Student: The target is an archaeal protein with a CMP/dCMP-type deaminase domain: MKLLKLTEEDKKLIDAARNIITQNKIQNNKISCTVGAALISGNKTYKGINLQIETSAPTSICAEMAAIAQMVSSGAKMIRIIVAVRANSKTRWDVFQPCGACRHIISQFGNPWVIISRTGKARLSELYPMPVK

The starting binder is an antibody Fv, numbered sequentially along each chain: VH: DVQLQESGPSLVKPSQTLSLTCSVTGDSISSNYWSWIRKFPGNRLEYMGYVYYDGNAEYNPSLKSRISITRDTSKNQYYLDLNSVTTEDTATYYCANFQLEYWGQGTLVTVSA VL: DIVLTQSPATLSVTPGNSVSLSCRASQSVRDYLHWYQQKSHESPRLLIKYADILESGIPSRFSGSGSGTDFTLSINSVETEDFGMYFCQQDYSDPYTFGGGTKLEIK

Predicted starting complex, target first:
Amino acid sequence: MKLLKLTEEDKKLIDAARNIITQNKIQNNKISCTVGAALISGNKTYKGINLQIETSAPTSICAEMAAIAQMVSSGAKMIRIIVAVRANSKTRWDVFQPCGACRHIISQFGNPWVIISRTGKARLSELYPMPVK
Amino acid sequence: DVQLQESGPSLVKPSQTLSLTCSVTGDSISSNYWSWIRKFPGNRLEYMGYVYYDGNAEYNPSLKSRISITRDTSKNQYYLDLNSVTTEDTATYYCANFQLEYWGQGTLVTVSA
Amino acid sequence: DIVLTQSPATLSVTPGNSVSLSCRASQSVRDYLHWYQQKSHESPRLLIKYADILESGIPSRFSGSGSGTDFTLSINSVETEDFGMYFCQQDYSDPYTFGGGTKLEIK
Repeated sequence: MKLLKLTEEDKKLIDAARNIITQNKIQNNKISCTVGAALISGNKTYKGINLQIETSAPTSICAEMAAIAQMVSSGAKMIRIIVAVRANSKTRWDVFQPCGACRHIISQFGNPWVIISRTGKARLSELYPMPVK
Repeated sequence: DVQLQESGPSLVKPSQTLSLTCSVTGDSISSNYWSWIRKFPGNRLEYMGYVYYDGNAEYNPSLKSRISITRDTSKNQYYLDLNSVTTEDTATYYCANFQLEYWGQGTLVTVSA
Repeated sequence: DIVLTQSPATLSVTPGNSVSLSCRASQSVRDYLHWYQQKSHESPRLLIKYADILESGIPSRFSGSGSGTDFTLSINSVETEDFGMYFCQQDYSDPYTFGGGTKLEIK
């Protein structure tokens, strides 16, 4: 897998994803919001937070999809860079790699850079090399 | 665990090229970025540069005309070449991973006539 | 280049007392600030990463705080093994840079 180091722009995007968790925390036994996502399309940033519905997993929304829906609702069509982060009590936060469903959804909006760790990023095509079309 | 070991001459004459080797065990150099750092007399540390997994390198602008960092994946080693040295290049040289979590023991290189 | 200014240059302390070391960045490095200890004849040792995350194996008497431009390394109840040099380092912007160091010495 071809990994690149993070730029200042990438680090700012991580901060945007971290901030949406801390700003929009819902704490109860039925809903949790522990993953934040941020993406850049053109020069604009779009953000999302997950809604984990504890009583019905199929009604839950991942943070990446929430950010993408915001992007699409504004009329933007291509992802340049995307990241998700999860809250972590020991390290404050960790980069959260997209699951298979999120890789497929992201692939509908280009071949973006995906931040996969605190130090590295890869093209979506490295993470999802044989997409269903 | 990852281990790094510097090797090379301890004495280099002015105007010559300082050449050092870092041997890496416990990880493949193709899977990460690898750095050179030096510490001057008086405890000043300088980040010199790093080499990518693909063999490309980035250098501190203060050294850019004189420095080369290269690698040999078959030996699991990476290298520092510093051209046209002066007595101001006398320092302890360290190799380290990109994240600066694992450091070699350091090797003192003295530049003296 | 981002300049990291450490103060004081030298800090004399009696074992058992607590100390704080300062690192100031010439521009924001967010939380991309790391702390290293270097004892005589040893390689630098990572203590704190990302301003306040304690590296595995480092005693809990070490802690870090700050963000942006102002950072602090604190040592609660200094032990004799803690004497040596302390450096801050930023990896927010190229080229990565180190502070000038603080020497912690016995009073």

Where is the site?

Tutor: It spans the target's N-terminal loop (M1 to L6), a helix (E8 to R18), K90 with the strand from T91 to W93, and a loop bearing R118 and T119. Every structure and outcome here is computed, not measured. The starting Fv, our first incumbent, has no reliable pose.

Student: What does light-chain D52N + Y92F do?

Tutor: The calculation disfavors it. CDR-L2 loses a charge and CDR-L3 a hydroxyl, but without a dependable pose, contacts cannot explain the result.

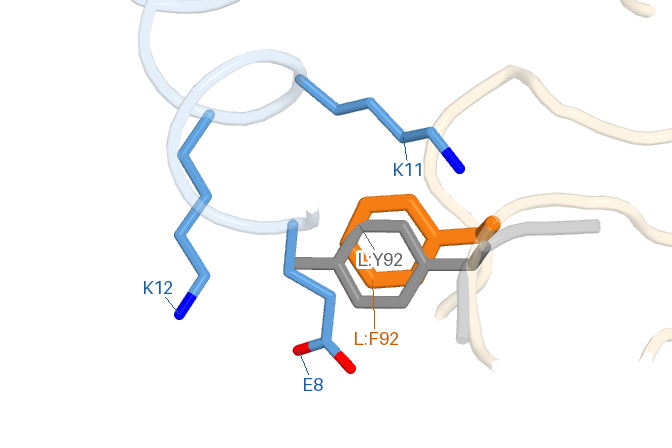
Light-chain Y92F near target E8, K11 and K12, with the old side chain gray, the new one orange and target residues blue. Each close-up shows one of several predicted models, with close polar atoms joined by dashes; the text counts only contacts that most of the models share.

Student: And heavy-chain Y33R + light-chain R30Y?

Tutor: This candidate is predicted to be harmful. The two CDR1 loops trade aromatic and basic side chains, and the pose stays uncertain.

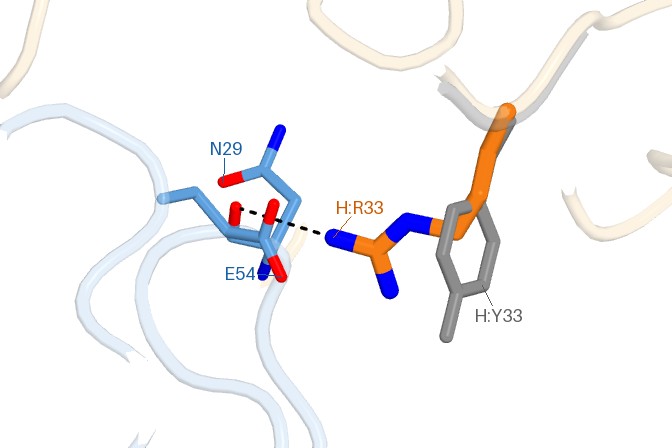
Heavy-chain Y33R with target N29 and E54, the old binder laid onto the new pose.

Student: What about light-chain R30L?

Tutor: It is predicted to stabilize the complex and becomes the incumbent. A credible pose emerges, with this CDR-L1 leucine resting against target D15. Shedding a positive charge may suit a helix rich in lysine and arginine.

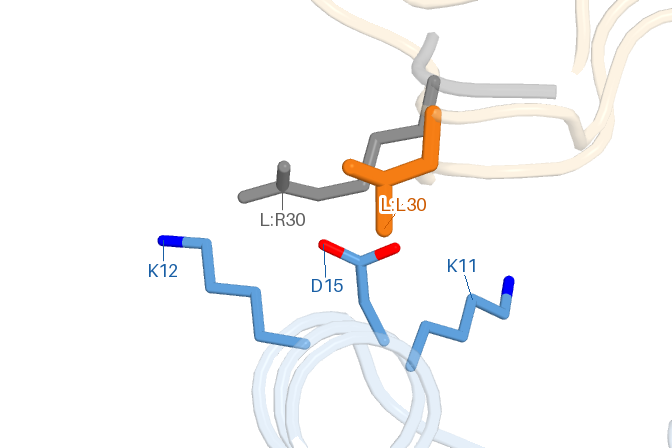
Light-chain R30L with target K11, K12 and D15.

Student: Next door, light-chain D31T?

Tutor: That swap is disfavored by the calculation. The aspartate forms salt bridges with target R18 and R92, whereas threonine only hydrogen-bonds to R18. Light-chain D52 also loses its salt bridge to R92, and packing shifts nearby. These arginines seem to want a negative partner.

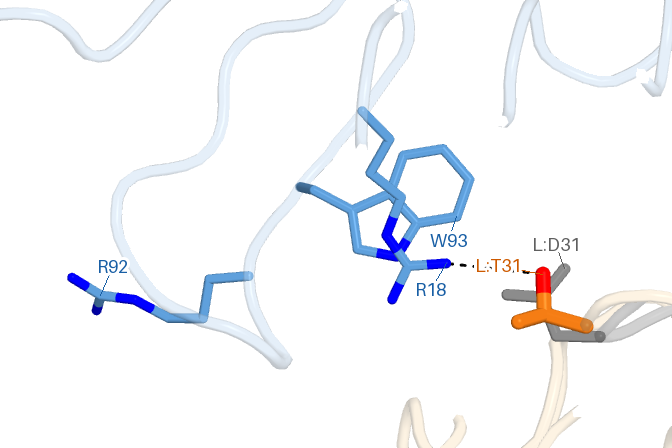
Light-chain D31T with target R18, R92 and W93.

Student: How does light-chain D31Y + Y92N fare?

Tutor: It is predicted to destabilize the complex severely, and the pose becomes unreliable. It removes both the acid facing the arginines and the ring lying against target E8 and K11, so either swap could be responsible.

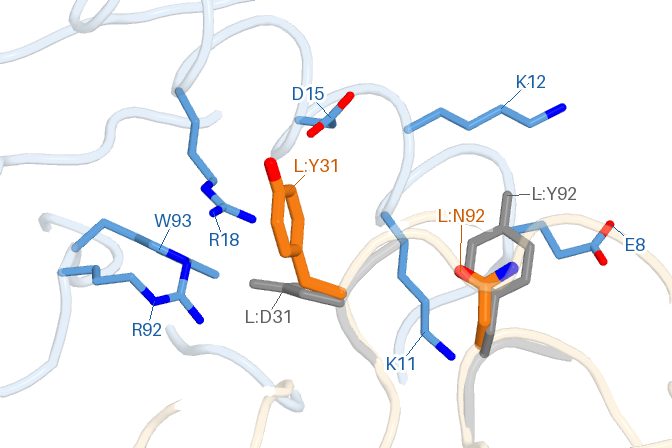
Light-chain D31Y + Y92N on the earlier pose, with target residues including E8, K11, R18 and R92.

Student: And heavy-chain Y53H + light-chain D94G?

Tutor: The calculation strongly disfavors it, again leaving no trustworthy pose. In the incumbent, Y53 of CDR-H2 lies against target K2 and L3 and hydrogen-bonds to the L3 backbone, while D94 of CDR-L3 pairs with target K5. The candidate disturbs both holds on the N-terminal loop.

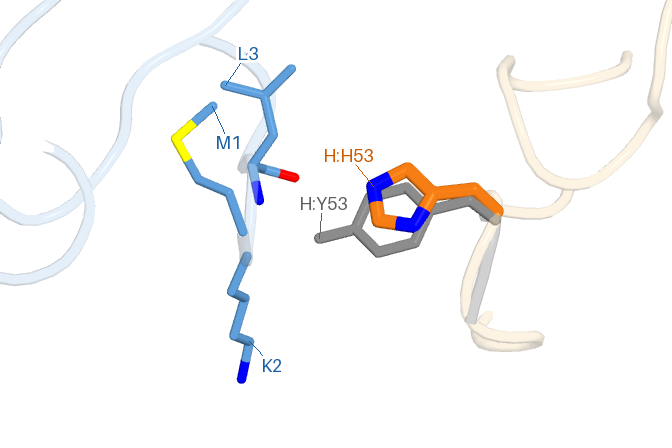
Heavy-chain Y53H on the earlier pose, with target M1, K2 and L3.

Student: What about heavy-chain Y33F + light-chain Y92F?

Tutor: The pair is predicted to be helpful, and both swaps carry forward. Heavy-chain position 33 trades a hydrogen bond to the target's L3 backbone for packing against L4 and K5. Light-chain F92 keeps its contacts with E8 and K11, including a backbone hydrogen bond to K11, and adds K12. Plain rings plausibly suit the greasy stems of these lysines, though the credit cannot be divided.

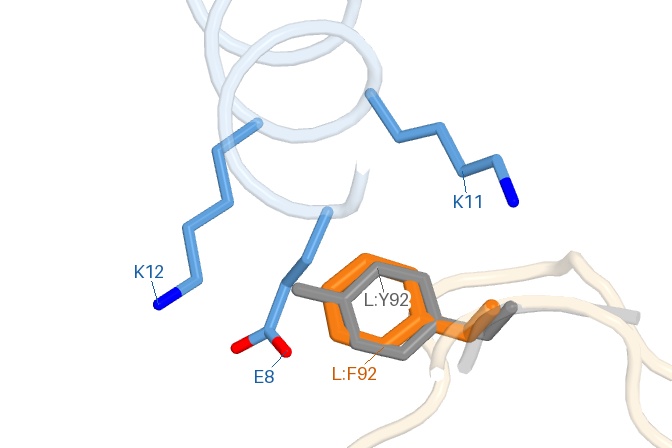
Light-chain Y92F with target E8, K11 and K12.

Student: Light-chain S93I?

Tutor: It is predicted to be harmful. Serine hydrogen-bonds to target E8, while isoleucine merely leans on it, probably leaving the carboxylate short of a partner.

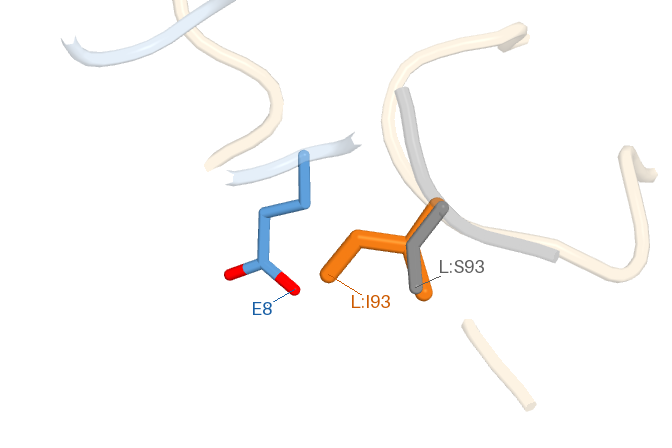
Light-chain S93I with target E8.

Student: What happens with light-chain Y32T?

Tutor: The calculation disfavors it heavily. This CDR-L1 tyrosine lies against target K11, and with the much shorter threonine no convincing pose remains.

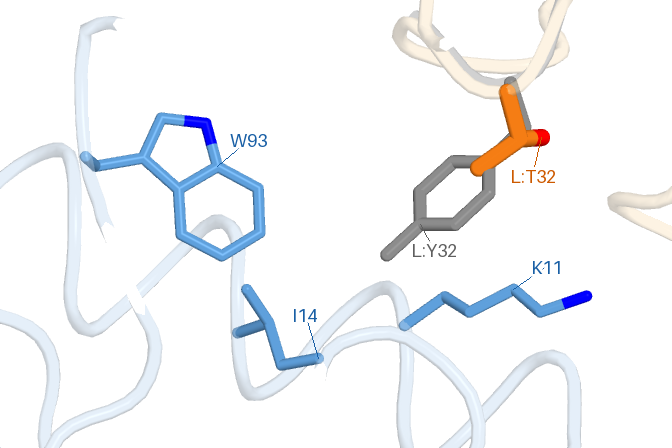
Light-chain Y32T with target K11, I14 and W93.

Student: And light-chain Y32G?

Tutor: That is also predicted to be very harmful. Glycine makes no lasting contact with the target, and new packing between light-chain L30 and target K12 does not compensate. Together, these swaps suggest that K11 needs a broad surface to rest on.

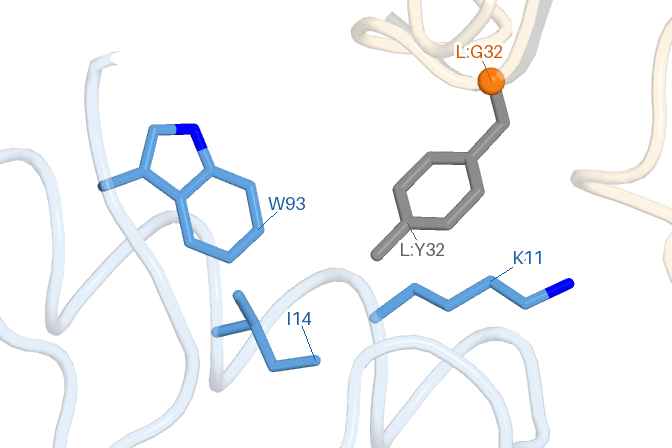
Light-chain Y32G with target K11, I14 and W93.

Student: What about heavy-chain Y53V + light-chain D31Y?

Tutor: This candidate is predicted to destabilize the complex. Valine still touches target L3 but loses K2 and the backbone hydrogen bond. The new tyrosine covers target D15, R18 and W93, yet the salt bridges from light-chain positions 31 and 52 vanish. Lost charge pairing would fit the D31T result, although the valine may contribute.

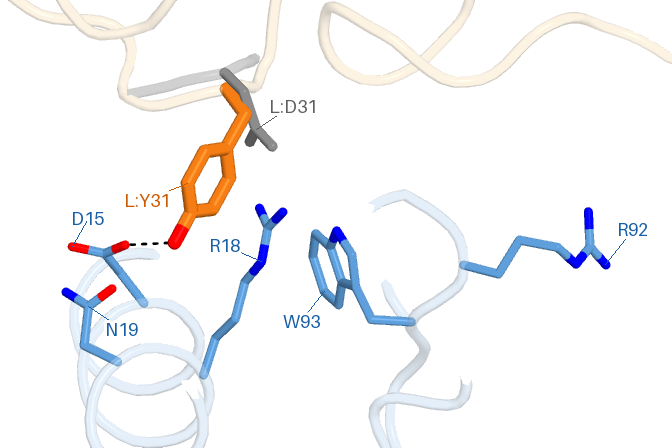
Light-chain D31Y with target D15, R18, N19, R92 and W93.

Student: And heavy-chain Y53T?

Tutor: The calculation strongly favors it, making it the incumbent. Threonine gives up the ring's packing but retains a hydrogen bond to the target's L3 backbone. Elsewhere in the heavy chain, D54 gains a salt bridge to target K2, F33 reaches L3, and F98 reaches T119. A small polar residue may let its neighbors settle closer. Histidine and valine each came with another swap, so neither offers a clean comparison.

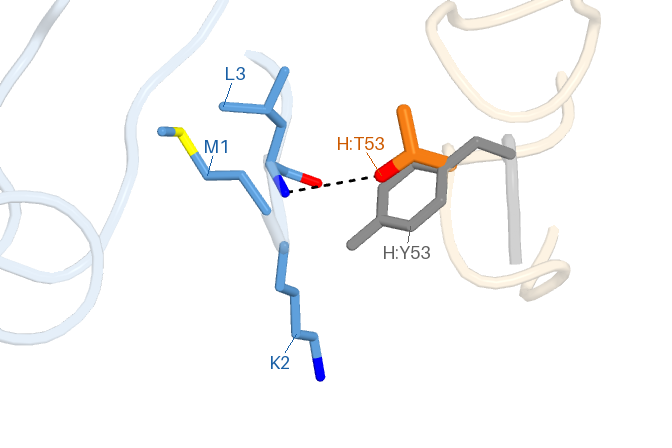
Heavy-chain Y53T with target M1, K2 and L3.

Student: How about heavy-chain Y50H + light-chain I53L?

Tutor: Together they are predicted to stabilize the complex, and both are kept. Histidine packs against target K5 as tyrosine did, and heavy-chain E58 now forms a salt bridge with that lysine, perhaps because the smaller ring leaves room. The CDR-L2 leucine extends its contact from target T91 to R92. Either swap could supply the gain.

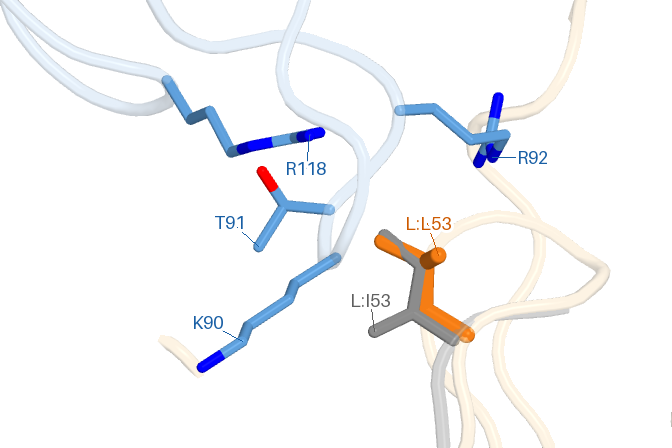
Light-chain I53L with target K90, T91, R92 and R118.

Student: Light-chain D94R?

Tutor: It is predicted to be highly harmful. The acid paired with target K5 becomes a positive residue that probably repels it, and the pose is no longer dependable.

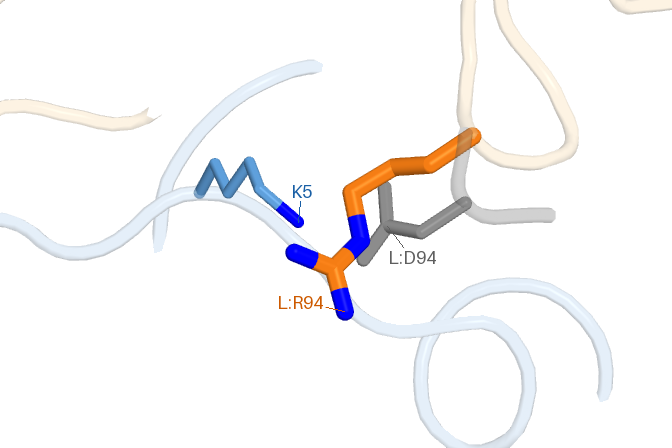
Light-chain D94R with target K5.

Student: What does heavy-chain F98W do?

Tutor: The calculation disfavors it sharply. In CDR-H3, tryptophan touches target K5 and T119 just as phenylalanine does, but light-chain L30 loses target K12 and light-chain L53 loses target R92. The larger ring may nudge the Fv out of place, though the contacts hardly explain so large an effect.

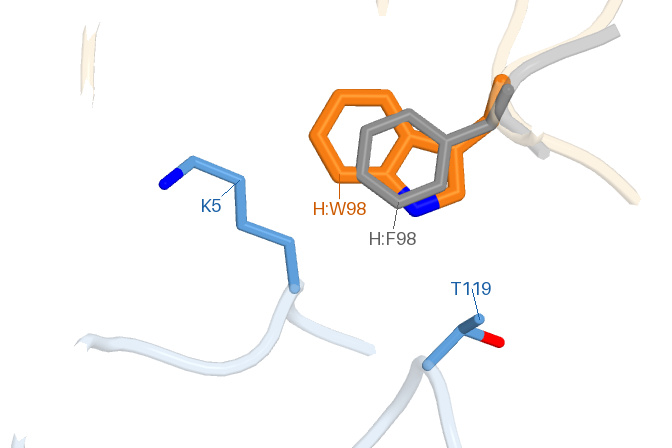
Heavy-chain F98W with target K5 and T119.

Student: And light-chain D94E?

Tutor: It is predicted to destabilize the complex. Glutamate keeps the salt bridge to target K5 and even adds packing, so the contacts give no reason. A longer, more flexible side chain may cost more to hold in place.

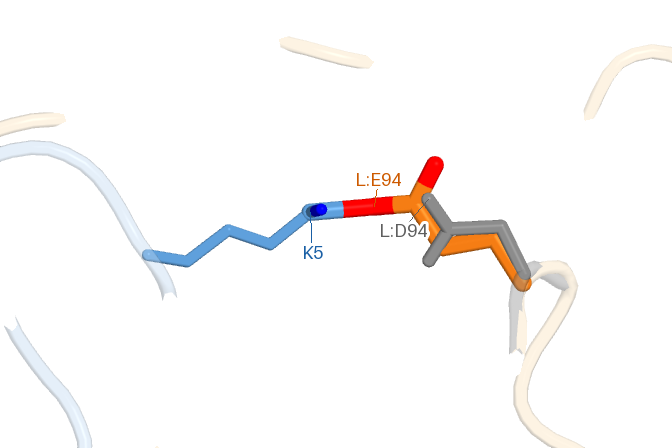
Light-chain D94E with target K5.

Student: Which design comes out best?

Tutor: The one with heavy-chain Y33F + Y50H + Y53T and light-chain R30L + I53L + Y92F. The calculation favors it far above the start and is confident of its interface: VH: DVQLQESGPSLVKPSQTLSLTCSVTGDSISSNFWSWIRKFPGNRLEYMGHVYTDGNAEYNPSLKSRISITRDTSKNQYYLDLNSVTTEDTATYYCANFQLEYWGQGTLVTVSA VL: DIVLTQSPATLSVTPGNSVSLSCRASQSVLDYLHWYQQKSHESPRLLIKYADLLESGIPSRFSGSGSGTDFTLSINSVETEDFGMYFCQQDFSDPYTFGGGTKLEIK

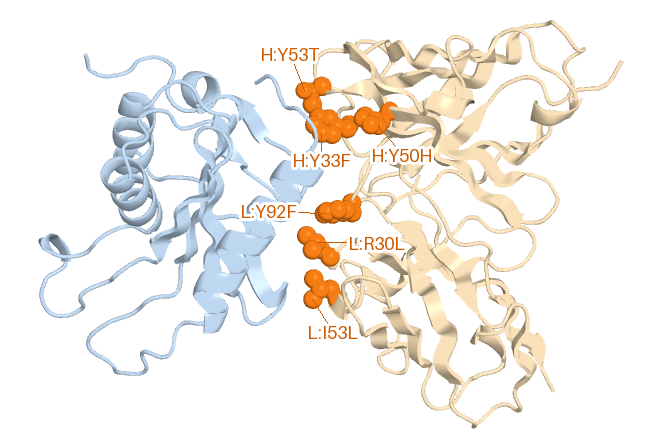
The final complex, with the target pale blue, the binder pale orange and side chains that differ from the start as orange spheres.

Student: So what does this target want from a binder?

Tutor: The predictions favor acids and rings around its basic residues. Target K5 takes salt bridges from light-chain D94 and heavy-chain E58, with heavy-chain F33, H50, Y52 and F98 packed around it. Target R18 and R92 want light-chain D31, supported at R92 by light-chain D52 and L53.

Along the helix, the predictions favor light-chain Y32 and F92 against K11, leucine at light-chain 30 against K12 and D15, and serine at light-chain 93 to hydrogen-bond with E8. Near the target's N-terminus, they prefer threonine to tyrosine at heavy-chain 53.

In the light chain, they argue against neutralizing D31, shrinking Y32, making position 93 hydrophobic, and reversing the charge of D94 or even lengthening it. In the heavy chain, avoid enlarging F98.